The starting design is a 78-residue minibinder whose second and third helices, with the loop between them, lie against a bacterial DUF4286 family protein.

Target: MKYAIVITYSFHPAWLQKTWQEREDYTRIHVEPIFASYAGKVSVRLFDAEAFSTRYSDFMLLETEDLKDYYYMIETLRESQLFKDNLVEFKEVILGIEDGFRNYERDVLNHPNP

Starting design: SKEELREELLELYEEMKRYREETKDEKMKKIMTNFIEMMEVALNRKSSAENLRMAITLVRNFLENYRKLVAREEEASQ

This is the structural model for those sequences.
């Protein structure tokens, strides 16, 4: 069973003042190793949402079969240089399971649209 | 406070264990077990308040929705 976690977030002004090269270098040094250390346990996809939202600039999609691996990774990320430098703020967390409750409704509730 | 958040998470953990014992659906038991294991990690570590809040949010949302699903199951069986 695969869980999907969406975390919306925004970058603080200190990040936004960096050049593209500075952001790329920072990410490679301080962020990518964390995601790589969880490869095979938690998949990570990052999405730029600035053109589509006024409440957050980005979100990440995390997928895992084990919520404790998600929790370990988020703990590691919050202890990273990215958070120590106060460059990002997590806003909302959303959890889902692909088709998880549709099967429950069908099998238990006799499908609400017969 | 962090202590209050840990107490709240502990209450949710105990509640989830009770629901797991009561649920008849094996897929639901597996989901609840996964939440229980996540909460055990959070409770056994020196988790920050921010990490505790995120865990509490996920667990509370699940339990609220689970209770709604059970109520609909009871209505459908009448």
């Amino acid at each position: 069973m695969k869980y999907a976690i969406v975390i919306t977030y925004s970058f603080h002004p200190a990040w936004l003042q960096k050049t593209w090269q500075e952001r790329e270098d920072y990410t490679r040094i301080h962020v990518e190793p964390i995601f790589a250390s969880y490869a095979g346990k938690v998949s990570v996809r990052l999405f730029d949402a600035e053109a589509f939202s006024t409440r957050y600039s980005d979100f990440m999609l995390l997928e895992t079969e084990d919520l404790k691996d998600y929790y370990y990774m988020i703990e590691t990320l919050r202890e990273s240089q990215l958070f120590k430098d106060n460059l990002v703020e997590f806003k909302e967390v959303i959890l889902g399971i692909e088709d998880g409750f549709r099967n429950y409704e069908r099998d238990v509730l006799n499908h609400p649209n017969p | 406070s962090k202590e209050e958040l840990r107490e709240e998470l502990l209450e949710l953990y105990e509640e989830m264990k009770r629901y797991r014992e009561e649920t008849k659906d094996e897929k639901m038991k597996k989901i609840m077990t996964n939440f229980i294991e996540m909460m055990e990690v959070a409770l056994n570590r020196k988790s920050s308040a921010e990490n505790l809040r995120m865990a509490i949010t996920l667990v509370r949302n699940f339990l609220e929705n689970y209770r709604k699903l059970v109520a609909r199951e009871e209505e459908a069986s009448q």

Binder residues F35, M38, M54 and L58 cover a nonpolar patch that includes the target's L67, Y70, V93 and L95. On one side, the binder's loop meets the target helix bearing Y71, E75 and R78. On the other, the binder reaches the target's F101, Y104 and E105. All structures and binding effects here are computed from a model of the interface, not measured. Every mutation is made in the binder and judged against the best design so far.

Q: Might the E26P variant be expected to bind the target more poorly?

A: No; binding should be similar. Neither glutamate nor proline keeps contact with the target here. The position opens the binder's second helix, where proline is often tolerated. The starting design stays.

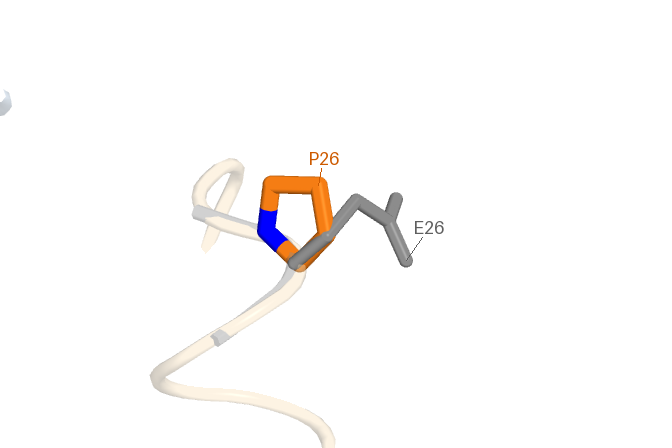
E26P, with no target residue near enough to draw; close-ups show the old side chain in gray, the new in orange and target residues in blue. Only one of the repeated predictions is pictured each time, with dashes for its possible hydrogen bonds; the description keeps to bonds found in a majority of the models.

Q: Any binding penalty from V41A?

A: None is predicted, and no bonus either. Valine rests against the target's K68, Y71 and Y72, while the shorter alanine reaches only Y72. The extra bulk seems dispensable, but the mutation is not kept.

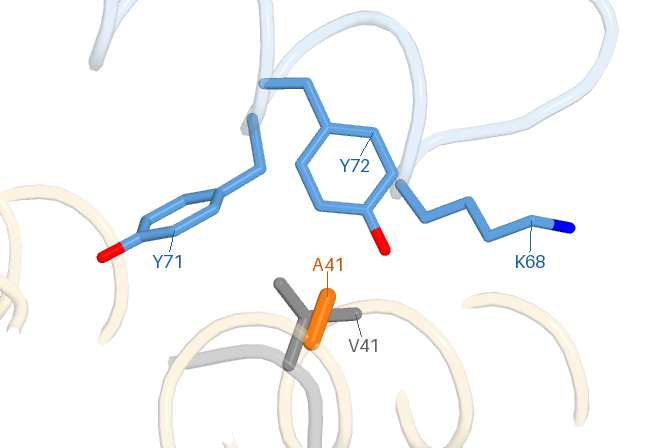
V41A with target K68, Y71 and Y72.

Q: Is the R72P variant a weaker or stronger partner for the target?

A: Apparently neither, by prediction. Arginine, in the binder's third helix, forms a salt bridge with the target's E105 and touches L109. Proline does neither and tends to disturb helices, so this end of the interface may contribute little. The starting design stays.

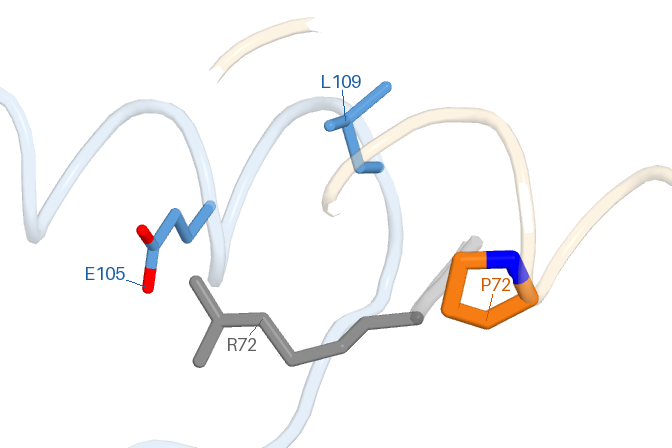
R72P with target E105 and L109.

Q: Would R45K hurt how this binder sticks to the target?

A: No, the model suggests no real effect. Lysine in this loop still lies against the target's Y72 and E75 but loses arginine's salt bridge to E75. The binder's N51 gains a hydrogen bond to that glutamate, perhaps compensating. Arginine is retained.

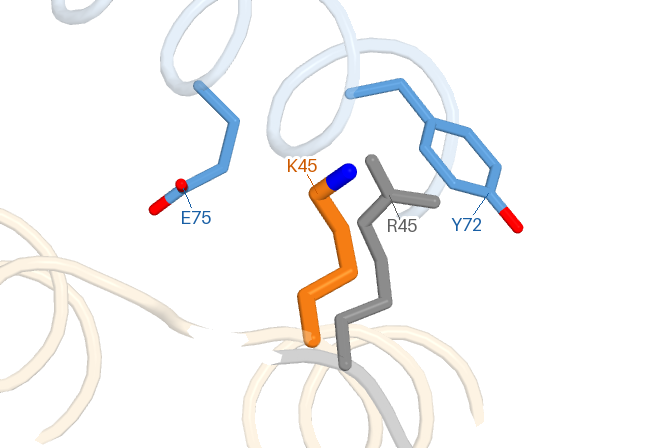
R45K with target Y72 and E75.

Q: Does A42D make the binder–target association less stable?

A: Yes, it is predicted to be far less stable. Alanine, in the second helix, sits against the target's Y71. With aspartate, the model finds no reliable arrangement of the complex, so new contacts cannot be read. Burying a negative charge against an aromatic ring, near the target's E75, is a plausible cause. The mutation is dropped.

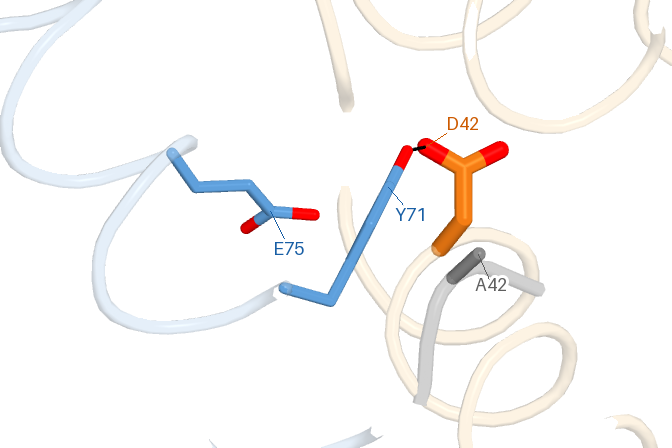
A42D with target Y71 and E75.

Q: Does A42Y disrupt the binder's association with the target?

A: Yes, weaker association is predicted. Tyrosine touches the target's Y71 as alanine did, but its neighbors rearrange. The binder's M38 loses Y71, R45 shifts from the target's Y72 to Y71, and the binder's N34 loses its hydrogen bond to the target's E65 backbone. Together with the aspartate result, this suggests a snug site suited to something small and uncharged. Alanine stays.

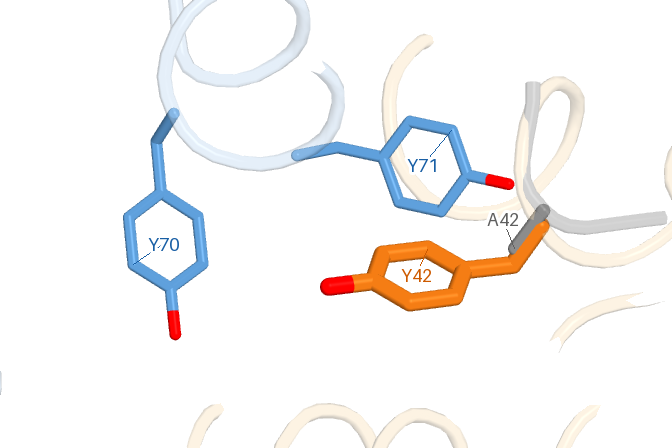
A42Y with target Y70 and Y71.

Q: Might the K27M variant be expected to bind the target more poorly?

A: No; binding should be about the same. Lysine, early in the second helix, touches the target's M1. Methionine preserves that contact and also reaches the target's Y104, without evident benefit, and is not adopted.

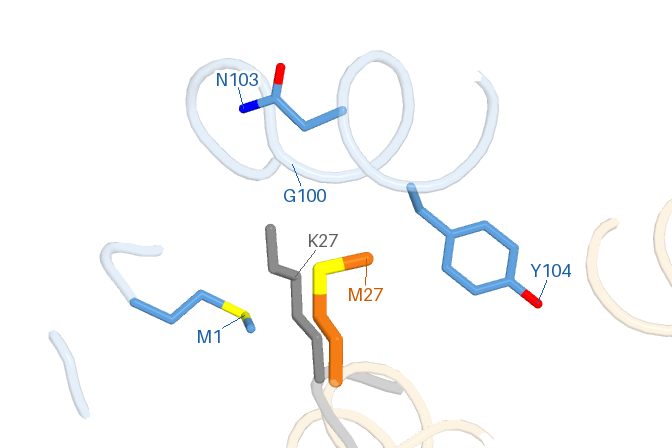
K27M with target M1, G100, N103 and Y104.

Q: Any binding penalty from K27H?

A: The prediction shows neither penalty nor bonus. Histidine meets the target's M1 just as lysine does. Since methionine is also tolerated, this contact probably needs no full positive charge. The starting design stays.

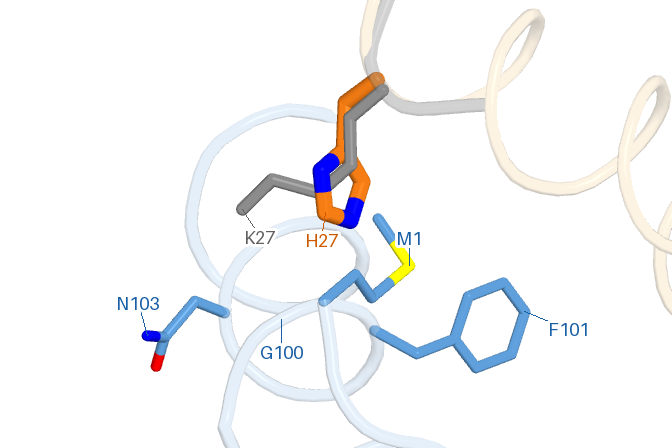
K27H with target M1, G100, F101 and N103.

Q: Is the E37Y variant a weaker or stronger partner for the target?

A: Neither, it appears from the model. Glutamate in the second helix sits near the target's D66, also negative. Tyrosine removes that pairing but only grazes the target's K68. The repulsion may be mild, or its relief offset by lost contacts, such as binder F62 with target F101. The mutation is not kept.

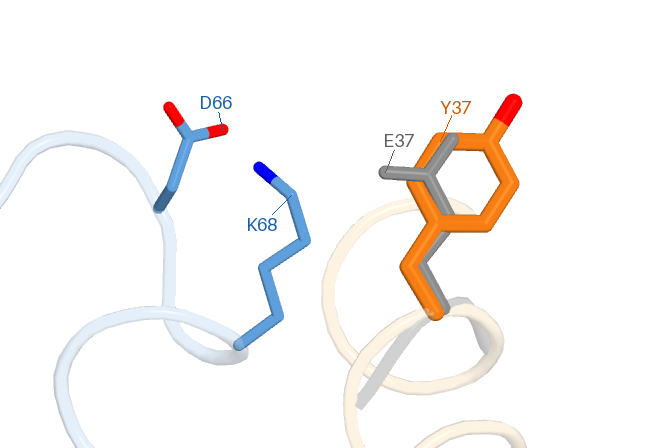
E37Y with target D66 and K68.

Q: Would V41E hurt how this binder sticks to the target?

A: Yes, it is predicted to hurt. Glutamate keeps valine's contacts with the target's K68 and Y72, even hydrogen bonding to Y72, but loses Y71. Alanine lost Y71 harmlessly, so the likelier cost is a charge partly shielded from water among aromatic rings. Valine stays.

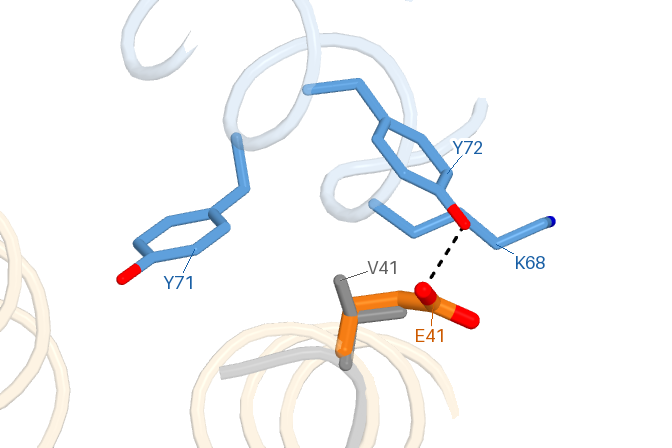
V41E with target K68, Y71 and Y72.

Q: Does D25S make the binder–target association less stable?

A: No, the computed association becomes more stable. Aspartate, in the loop before the second helix, lies against the target's Y104. Serine instead hydrogen bonds to the backbone of the target's D107 and touches V108. The binder's K27 gains a hydrogen bond to the target's G100 backbone and contact with F101, while the binder's M28 moves from Y104 to V108. A small, neutral side chain may settle more easily near the acidic D107. This becomes the best design so far, and D25S is carried forward.

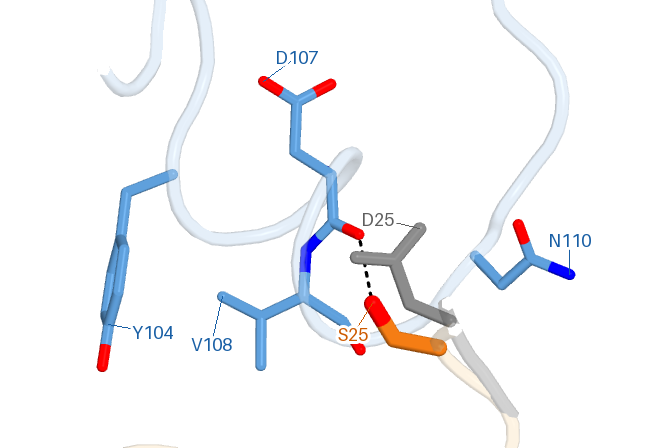
D25S with target Y104, D107, V108 and N110.

Q: Does K30E disrupt the binder's association with the target?

A: Yes, the model predicts poorer association. Lysine in the second helix only brushes the target's M1 and Y3. Glutamate sits more firmly against M1, yet the binder's S25 and K27 lose their new hydrogen bonds to the target backbone. Reversing the charge may unsettle this edge of the interface. Lysine is retained.

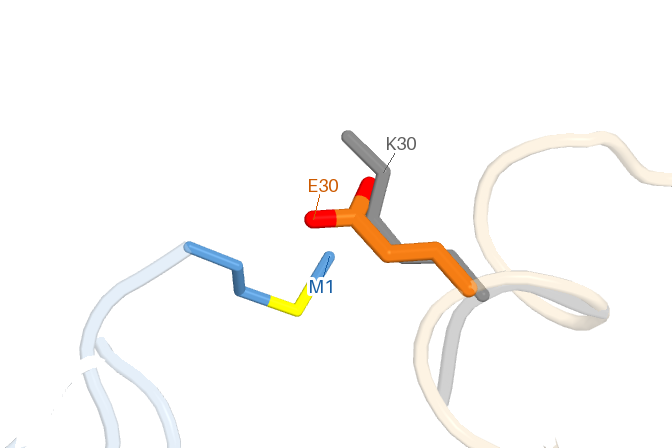
K30E with target M1.

Q: Might the R72I variant be expected to bind the target more poorly?

A: Yes, poorer binding is expected. Isoleucine trades the salt bridge to the target's E105 for contact with L109. Proline lost that bridge harmlessly in the starting design, so the explanation may lie elsewhere: the binder's S25 loses the target's D107 and V108, and K27 loses its hydrogen bond to G100. The mutation is dropped.

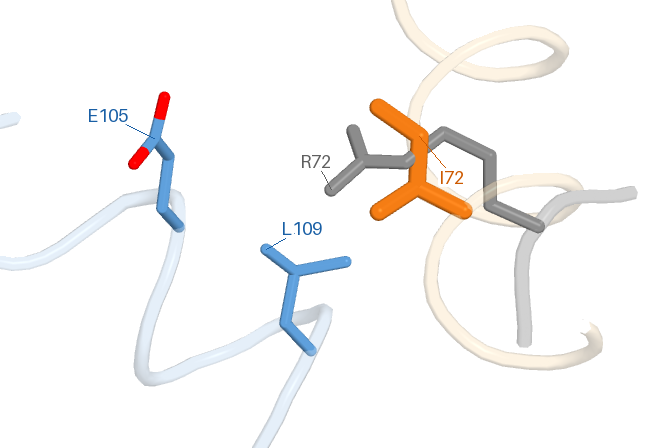
R72I with target E105 and L109.

Q: Any binding penalty from R72Y?

A: Yes, a penalty is predicted. Tyrosine gives up the bridge to the target's E105 and finds no lasting partner. The binder's S25 and K27 lose the same contacts as with isoleucine, hinting that a bulky hydrophobic group here shifts that edge. The D25S design remains the best so far.

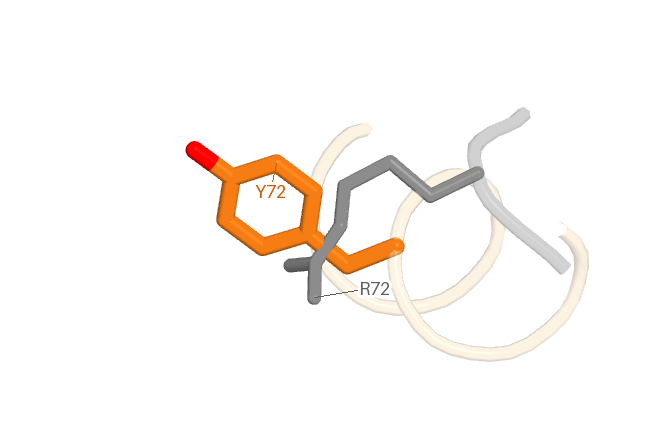
R72Y, with the old binder laid onto the new pose and no target residue near enough to draw.

Q: Is the E50D variant a weaker or stronger partner for the target?

A: Apparently neither, as modelled. Glutamate, early in the third helix, rests against the target's R78. Aspartate keeps that contact and adds a salt bridge, but such pairs often gain little when exposed to water. The mutation is not adopted.

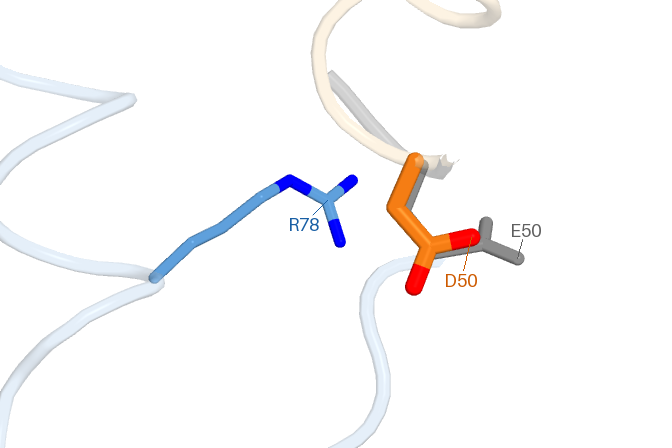
E50D with target R78.

Q: Would S48F hurt how this binder sticks to the target?

A: No, it is predicted to help. Serine in this loop has no lasting target contact. Phenylalanine lies against the target's R78 and E79, and its backbone hydrogen bonds to E75. The binder's R45 gains a salt bridge to the target's E79, and N51 a hydrogen bond to the target's I74 backbone, though the binder's S47 loses its bond to E75. The ring probably covers the nonpolar stems of the charged side chains and helps seat the loop. S48F joins D25S in the best design so far.

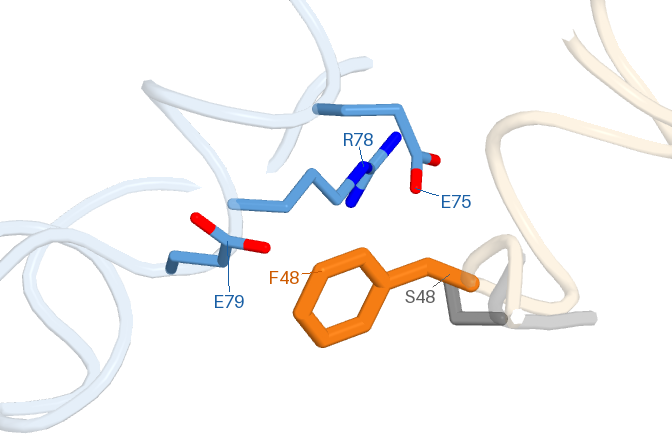
S48F with target E75, R78 and E79.

Q: Does R72A make the binder–target association less stable?

A: No, predicted stability is about the same. Alanine loses the salt bridge to the target's E105 and makes no replacement contact. As with proline, the bridge seems dispensable. The isoleucine and tyrosine penalties may reflect their bulk, although those trials lacked S48F, which clouds the comparison. Arginine stays.

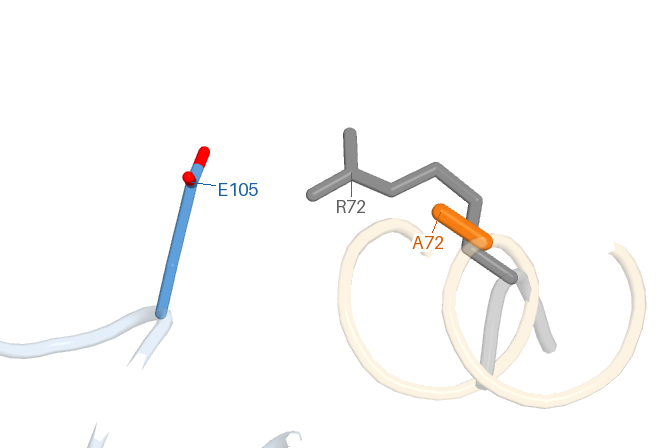
R72A with target E105.

The best design overall carries D25S and S48F. It is predicted to bind far better than the starting design, with a confidently modelled interface.

Final design: SKEELREELLELYEEMKRYREETKSEKMKKIMTNFIEMMEVALNRKSFAENLRMAITLVRNFLENYRKLVAREEEASQ

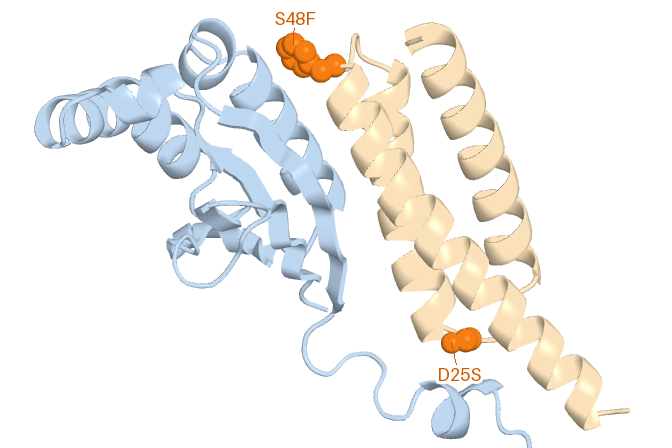
The whole final complex, target pale blue and binder pale orange, with side chains that differ from the start as orange spheres.

For this target, the predictions favor a nonpolar center with polar contacts around it. Binder residues I31, F35, M38, M54 and L58 cover the target's I97, L67, Y70, Y71, V93 and L95, while the binder's N34 and N51 hydrogen bond to the target backbone. None of these was mutated, so their importance is inferred from contacts alone.

Facing the target's Y71 and Y72, the predictions favor alanine at binder position 42 and a small nonpolar residue at 41. They favor phenylalanine at binder position 48, against the target's R78 and E79, and serine at 25, beside the target's V108, although serine's hydrogen bond to D107 does not persist in the final model. Binder positions 26, 27, 37, 45 and 50 tolerate the replacements tried, and gaining or losing an individual salt bridge need not change predicted binding. The binder changes to avoid are acidic side chains at 30, 41 and especially 42, tyrosine at 42, and isoleucine or tyrosine at 72.